# Side-chain swaps in a minibinder against a But2 domain protein

The target was the ubiquitin 3 binding protein But2 C-terminal domain-containing protein from Stachybotrys.

Target sequence: MRLTAIILTLAGSALALPVAEPIEPAFTAVTHSGSGCPQDTSVESIDGGKSYKIHGFSSRAPGPDTTQNCALHLNAGGQSKLQLSLKHATVRAHGYFPSGAGLTYYLTNFWTSQPANTGTTTGTWTNSGGTINGPLVVEIEVPADERVWSKCGETDIMNPNFRVVLQDTGYYGTRNSLVTTETLTYVWREC

Starting binder: MSEEERELLQRLLEEARRRSGGKAELFPVYVLRIHPDGSTSFWRDPDTWVIRDEKEAYVIPFEHE

Predicted complex (target, then binder):
Amino acid sequence: MRLTAIILTLAGSALALPVAEPIEPAFTAVTHSGSGCPQDTSVESIDGGKSYKIHGFSSRAPGPDTTQNCALHLNAGGQSKLQLSLKHATVRAHGYFPSGAGLTYYLTNFWTSQPANTGTTTGTWTNSGGTINGPLVVEIEVPADERVWSKCGETDIMNPNFRVVLQDTGYYGTRNSLVTTETLTYVWREC
Amino acid sequence: MSEEERELLQRLLEEARRRSGGKAELFPVYVLRIHPDGSTSFWRDPDTWVIRDEKEAYVIPFEHE
Repeated sequence: MRLTAIILTLAGSALALPVAEPIEPAFTAVTHSGSGCPQDTSVESIDGGKSYKIHGFSSRAPGPDTTQNCALHLNAGGQSKLQLSLKHATVRAHGYFPSGAGLTYYLTNFWTSQPANTGTTTGTWTNSGGTINGPLVVEIEVPADERVWSKCGETDIMNPNFRVVLQDTGYYGTRNSLVTTETLTYVWREC
Repeated sequence: MSEEERELLQRLLEEARRRSGGKAELFPVYVLRIHPDGSTSFWRDPDTWVIRDEKEAYVIPFEHE
């Protein structure tokens, strides 16, 4: 007996709702740049290209490293009738922030074929509690009106860039075994 | 946190301490969320812990509702 007979008995609903299978972006090449991840430092792709270990990221205040950034350059394969954008970024690292210290976080993104079309998301945090000295996760969701979209169906380079600016005294980044790890999530839309 | 989760966490910490000569430590995880409007929220993540020593950091997520 065949499964097709069971399908016919479900005639009250759309048999094949066209639910596009979730498509993970295919990243064929990954490079990096920025003061927090210069090209001669290690950035390691993990979890099938969803996350990146940024071994050399180290922002420290006071001093010349108070501001640090890491841009990833992700060659993303296009999908017919779809456009891709960055939805969310999560960074996990070591944070040291005594009371009154803090950071400003920037996430910018653009597509190499459209460099004038740049989205920026930012937030500022000041620690009003006791000293933080350990794992600190920074989560940022890109507002819908700051999302920048690839051209329809086209392969292109996405350039997400996170930047940390420390206020007074503090640290954010890789420390010993706790390696700065950035996880990115994406959204597709029909075009 | 359930008693079972606490016991698992303690066993993982003890194993990590054995491998590291007593140097592994347990850390709570803090989260800074930057909202679409630029405002921020800050809290301790009740579901996630980190055990780390000189060589390894191990993220331990517990599933709560």

All structures and binding effects here came from computation, not measurement.

## L to H at position 32, F to Y at 42, R to Q at 52

Scoring these swaps suggested far poorer binding, and the starting design remained the incumbent. Binder L32 had packed against target L103, W125 and V138, binder F42 against target W125 and I132, and binder R52 against target L178. The mutant could not be placed reliably, perhaps because polar groups had entered a hydrophobic patch.

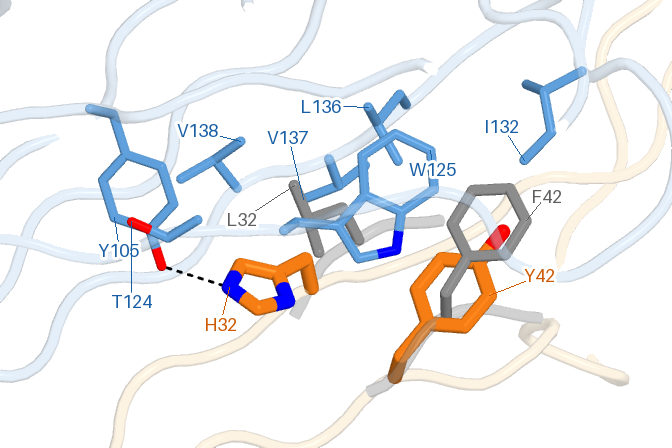
L to H at 32 and F to Y at 42 near target W125, I132 and V138, with old side chains gray, new ones orange and target residues blue. Throughout, dashed lines are the polar contacts of just the one model drawn; the text follows the consensus of the predictions, so the two can differ.

## F to T at position 27, L to A at 32

The binder bearing these swaps fell far below the incumbent in predicted binding. Position 27 lost target P135. The binder also shifted: A32 took over the backbone hydrogen bonds to target P135 and V137 formerly made by binder Y30. A large side chain at 32 may have helped hold the strands in register.

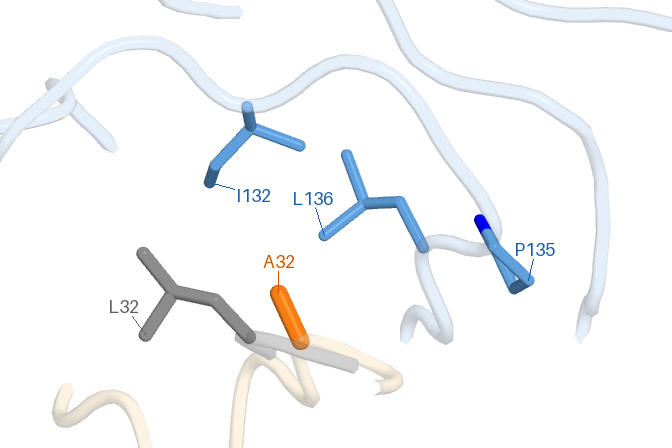
L to A at 32 near target I132, P135 and L136, with the old binder laid onto the new pose.

## R to Q at position 52, E to N at 56

When it came to this pair, predicted binding got better, and the mutant became the incumbent. Binder Q52 gave up arginine's hydrogen bond to target H94, while binder N56 kept a backbone hydrogen bond to target S177. Elsewhere, binder E25 gained a salt bridge with target R175, and binder F27 reached target H94 and N133. Removing a positive charge near target R175 may have helped.

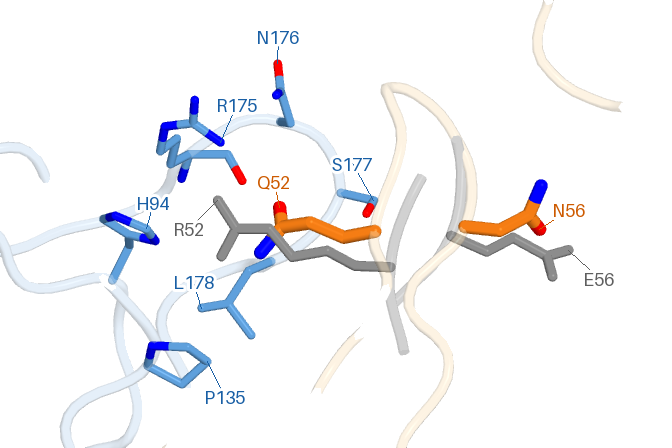
R to Q at 52 and E to N at 56 near target H94, R175 and S177.

## L to F at position 32, H to R at 35, E to D at 54

With these swaps, predicted binding improved, and all three were carried forward. Binder F32, on the first strand, kept leucine's contacts and added target G123 and T124. Binder R35 and D54 only grazed the target, so fuller hydrophobic packing by the ring was the likeliest explanation, although it was not tested alone.

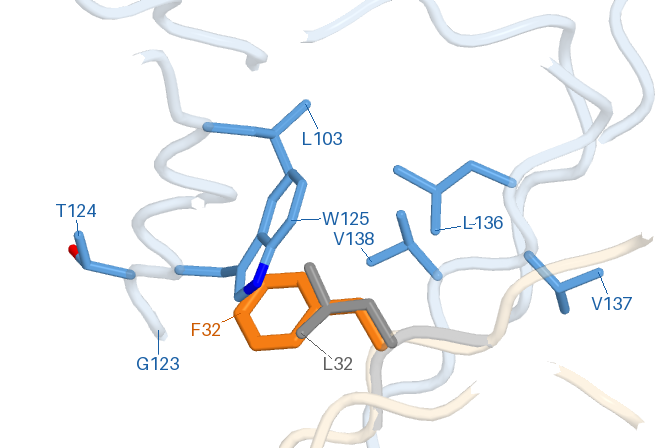
L to F at 32 near target L103, G123, T124 and W125.

## F to Q at position 32, R to Y at 33, Q to E at 52

With the incumbent as the baseline, these swaps sharply lowered predicted affinity. Binder Q32 hydrogen-bonded to target Y105 but left L103, G123 and T124. Position 33 lost its salt bridge to target E139, while binder E52 formed one with target R175. The new polar contacts apparently could not repay those losses.

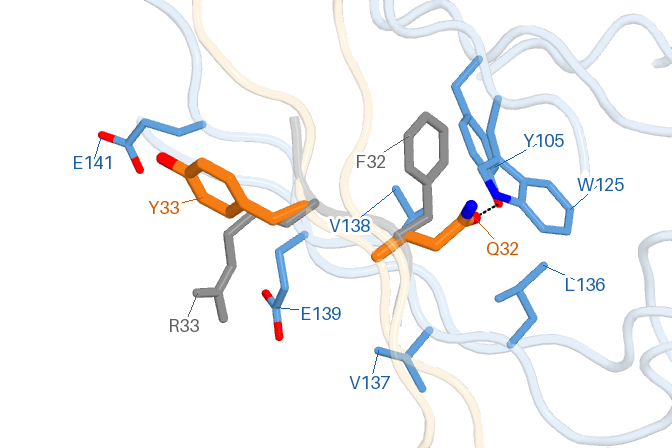
F to Q at 32 and R to Y at 33 near target Y105, W125 and E139.

## E to K at position 25, Y to F at 30, F to Y at 32

The computed call on this mutant was much worse. Charge reversal at binder position 25 removed the salt bridge to target R175, and binder F30 lost target G134 and L136. Binder Y32 gained hydrogen bonds to the target backbone from G123 to W125, but burying a hydroxyl costs it its water, which may have offset that gain.

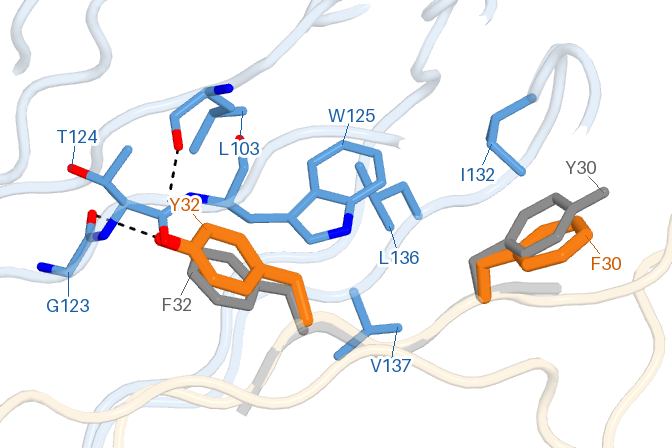
F to Y at 32 and Y to F at 30 near target G123, W125 and I132.

## R to A at position 33, D to K at 53, K to L at 55

Scoring this mutant suggested much poorer binding, and no dependable pose emerged. Alanine could not replace the salt bridge from binder R33 to target E139, one plausible cause. The swap at 53 also reversed a charge in the binder loop beside target S177, which binder K55 had only brushed.

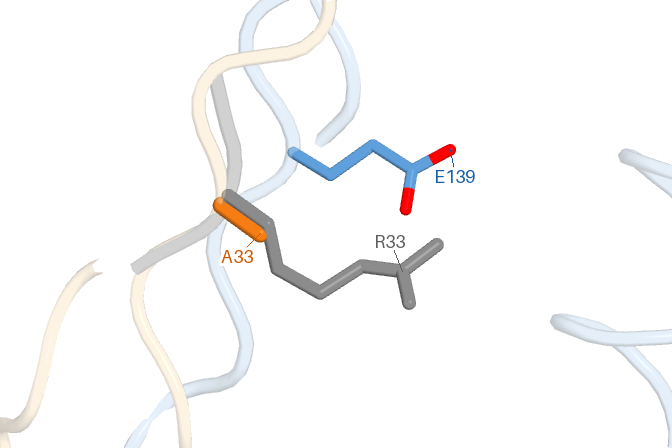
R to A at 33 beside target E139.

## F to E at position 27, R to Q at 44

The binder bearing this pair was predicted to underperform the incumbent. Binder F27 had covered target H94, N133, G134 and P135, whereas glutamate reached only P135, and the bridge from binder E25 to target R175 disappeared. Position 44 made no lasting contact either way, pointing to the lost ring as the likelier cause.

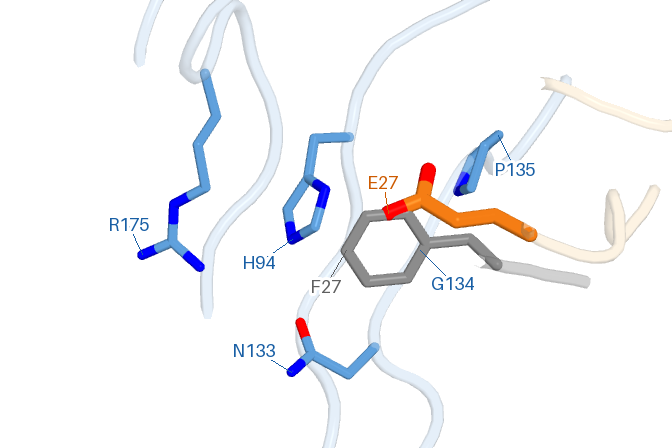
F to E at 27 near target H94, N133, G134 and P135.

## V to E at position 31, D to F at 54

As for these swaps, predicted binding got far worse, leaving the pose uncertain. Binder V31 had rested against target E139, so glutamate there probably brought like charges together. Binder D54 had scarcely met the target, and its contacts offered little explanation.

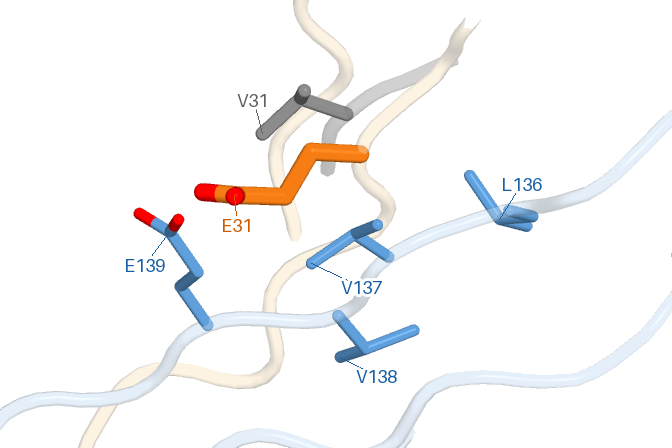
V to E at 31 near target V137 and E139, with the mutant laid onto the incumbent's pose.

## E to Y at position 25, V to W at 29, D to L at 53

With these swaps, predicted binding weakened greatly, and the mutant found no convincing position. Tryptophan may have been too bulky where binder V29 had met target P135. Tyrosine at 25 also lacked the charge to pair with target R175, and leucine made the binder loop beside target S177 less polar.

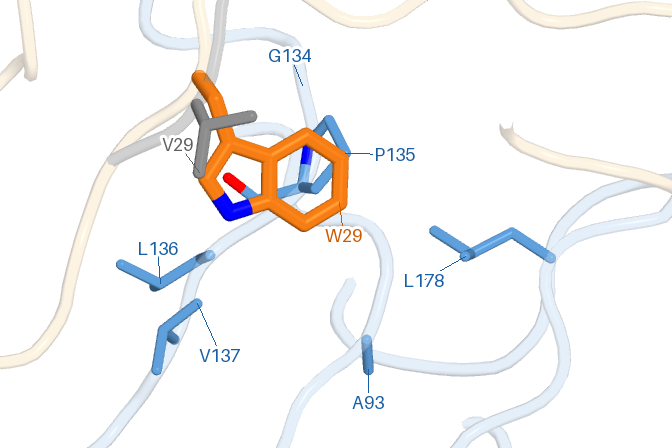
V to W at 29 near target P135 and V137, with the mutant laid onto the incumbent's pose.

## Y to Q at position 30, P to L at 36, Q to R at 52

Against the incumbent, these swaps cut predicted affinity steeply, and no trustworthy complex formed. Binder Y30 had covered target I132, G134 and L136, a surface probably ill suited to glutamine. Binder P36 had touched target E141 and P143, and arginine restored a positive charge where binder Q52 had hydrogen-bonded to target R175.

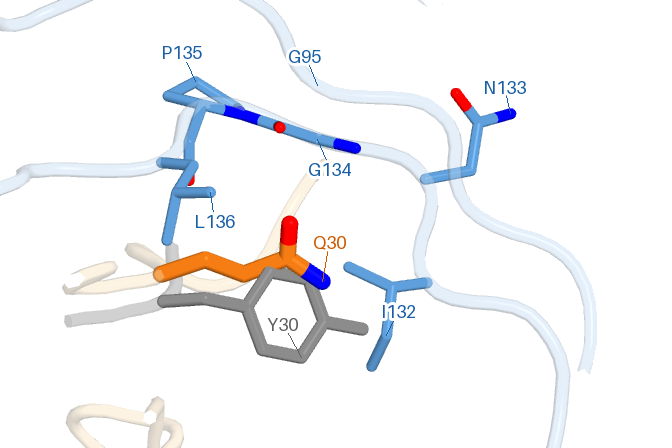
Y to Q at 30 near target I132, G134 and L136, with the mutant laid onto the incumbent's pose.

## P to A at position 36, T to R at 48, V to F at 59

The computed call here was better, and this mutant became the incumbent. Two binder positions without stable contacts joined the interface: R48 formed a salt bridge with target E139, and F59 packed against target R92, P135, V137 and L178. Together they presumably outweighed the losses, which included contact between position 36 and target P143 and the bridge to target R175.

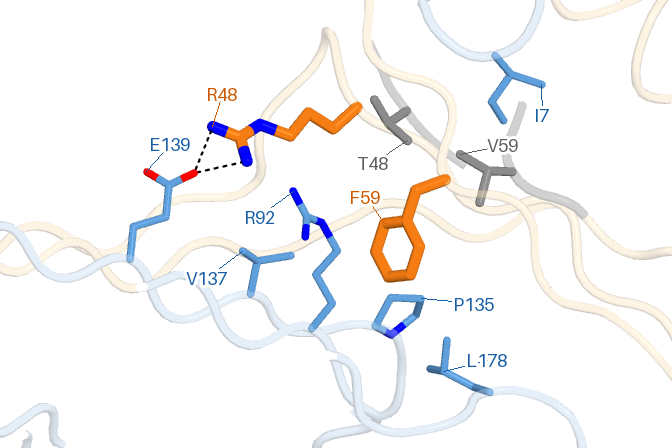
V to F at 59 and T to R at 48 near target R92, V137, E139 and L178.

## P to V at position 28, F to Y at 42, F to M at 59

Scoring these swaps suggested far poorer binding. Binder M59 held none of the ring's contacts, binder Y42 lost target L136, and the salt bridge from binder R48 vanished. Position 28 stayed peripheral. Both phenylalanines thus seemed better suited to their largely nonpolar sites.

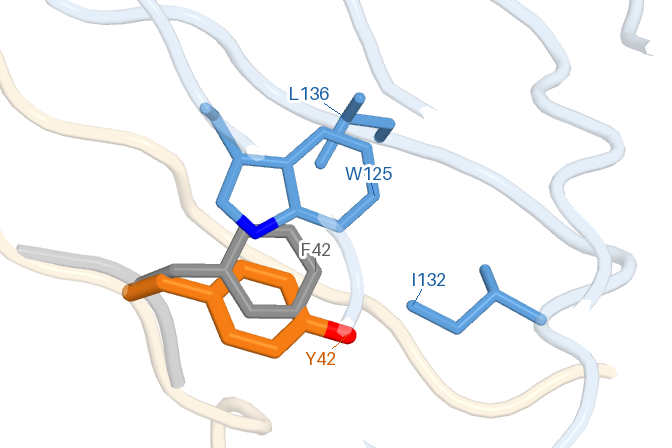
F to Y at 42 near target W125, I132 and L136.

## V to R at position 31, E to I at 63

The binder bearing these swaps trailed the incumbent in predicted binding. Binder R31 formed a salt bridge with target E139, but binder R48 lost its own, so one arginine seemingly just displaced another. Binder Q52 also lost its hydrogen bond to target S177, while position 63 remained without a regular partner.

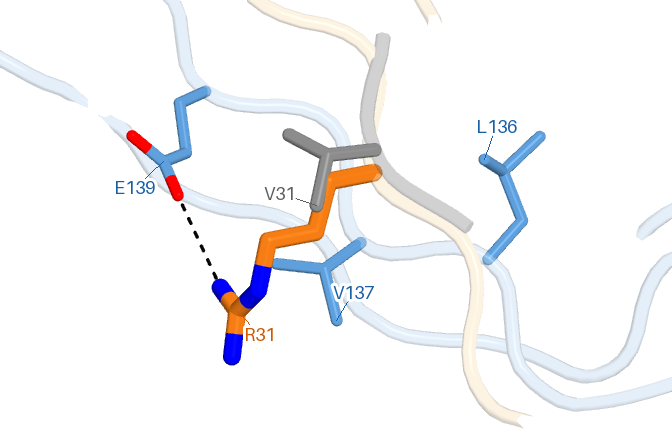
V to R at 31 near target V137 and E139.

## D to E at position 53, N to S at 56, E to W at 63

When it came to these swaps, predicted binding got much worse. Binder positions 53 and 56 kept their backbone hydrogen bonds to target S177, and binder W63 made no persistent contact. Binder Q52 lost target S177 and binder F59 lost target P135, but these small changes did not readily explain so large a drop.

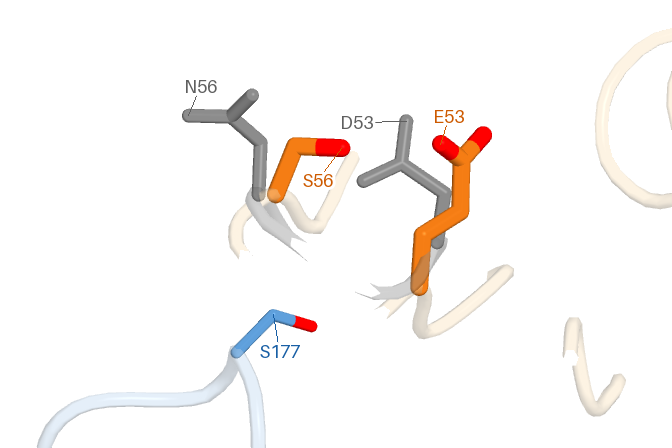
N to S at 56 and D to E at 53 beside target S177.

## The final design

The best design was the incumbent established by the swaps at 36, 48 and 59, which also carried those accepted earlier at 32, 35, 52, 54 and 56. It was predicted to bind far better than the start, with a confidently modelled interface.

Final binder: MSEEERELLQRLLEEARRRSGGKAELFPVYVFRIRADGSTSFWRDPDRWVIQDDKNAYFIPFEHE

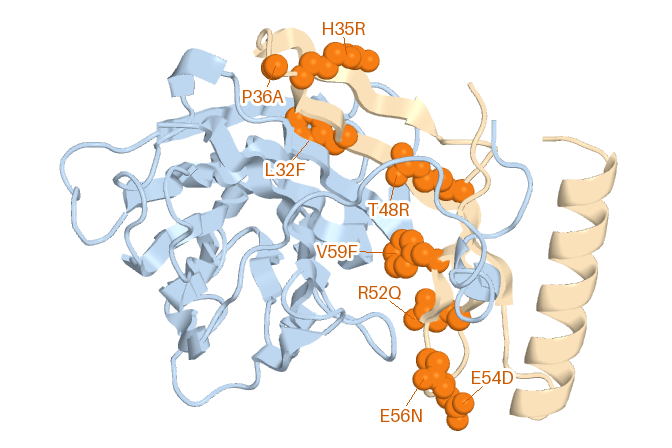
The final complex, with the target pale blue, the binder pale orange and side chains differing from the start as orange spheres.

## What this target wanted from a binder

The predictions favored a binder strand whose positions 30, 32 and 34 paired backbone to backbone with target P135 through E141. Large hydrophobic side chains flanked that pairing: F32 against target L103, W125 and V138, Y30 and F42 against target I132, I34 against target I140, and F59 against target V137 and L178. Binder F27 rested on target P135.

The favored polar contacts came from binder R33 and R48 pairing with target E139, and from binder Q52 and the loop residues D53 and N56 hydrogen-bonding to target S177.

The predictions argued against small or polar residues at binder position 32, tyrosine at 42, either charge at 31, extra bulk at 29, loss of the rings at 27, 30 or 59, and replacement of R33 or D53. Every mutant combined several swaps, so these preferences remained inferences about each position.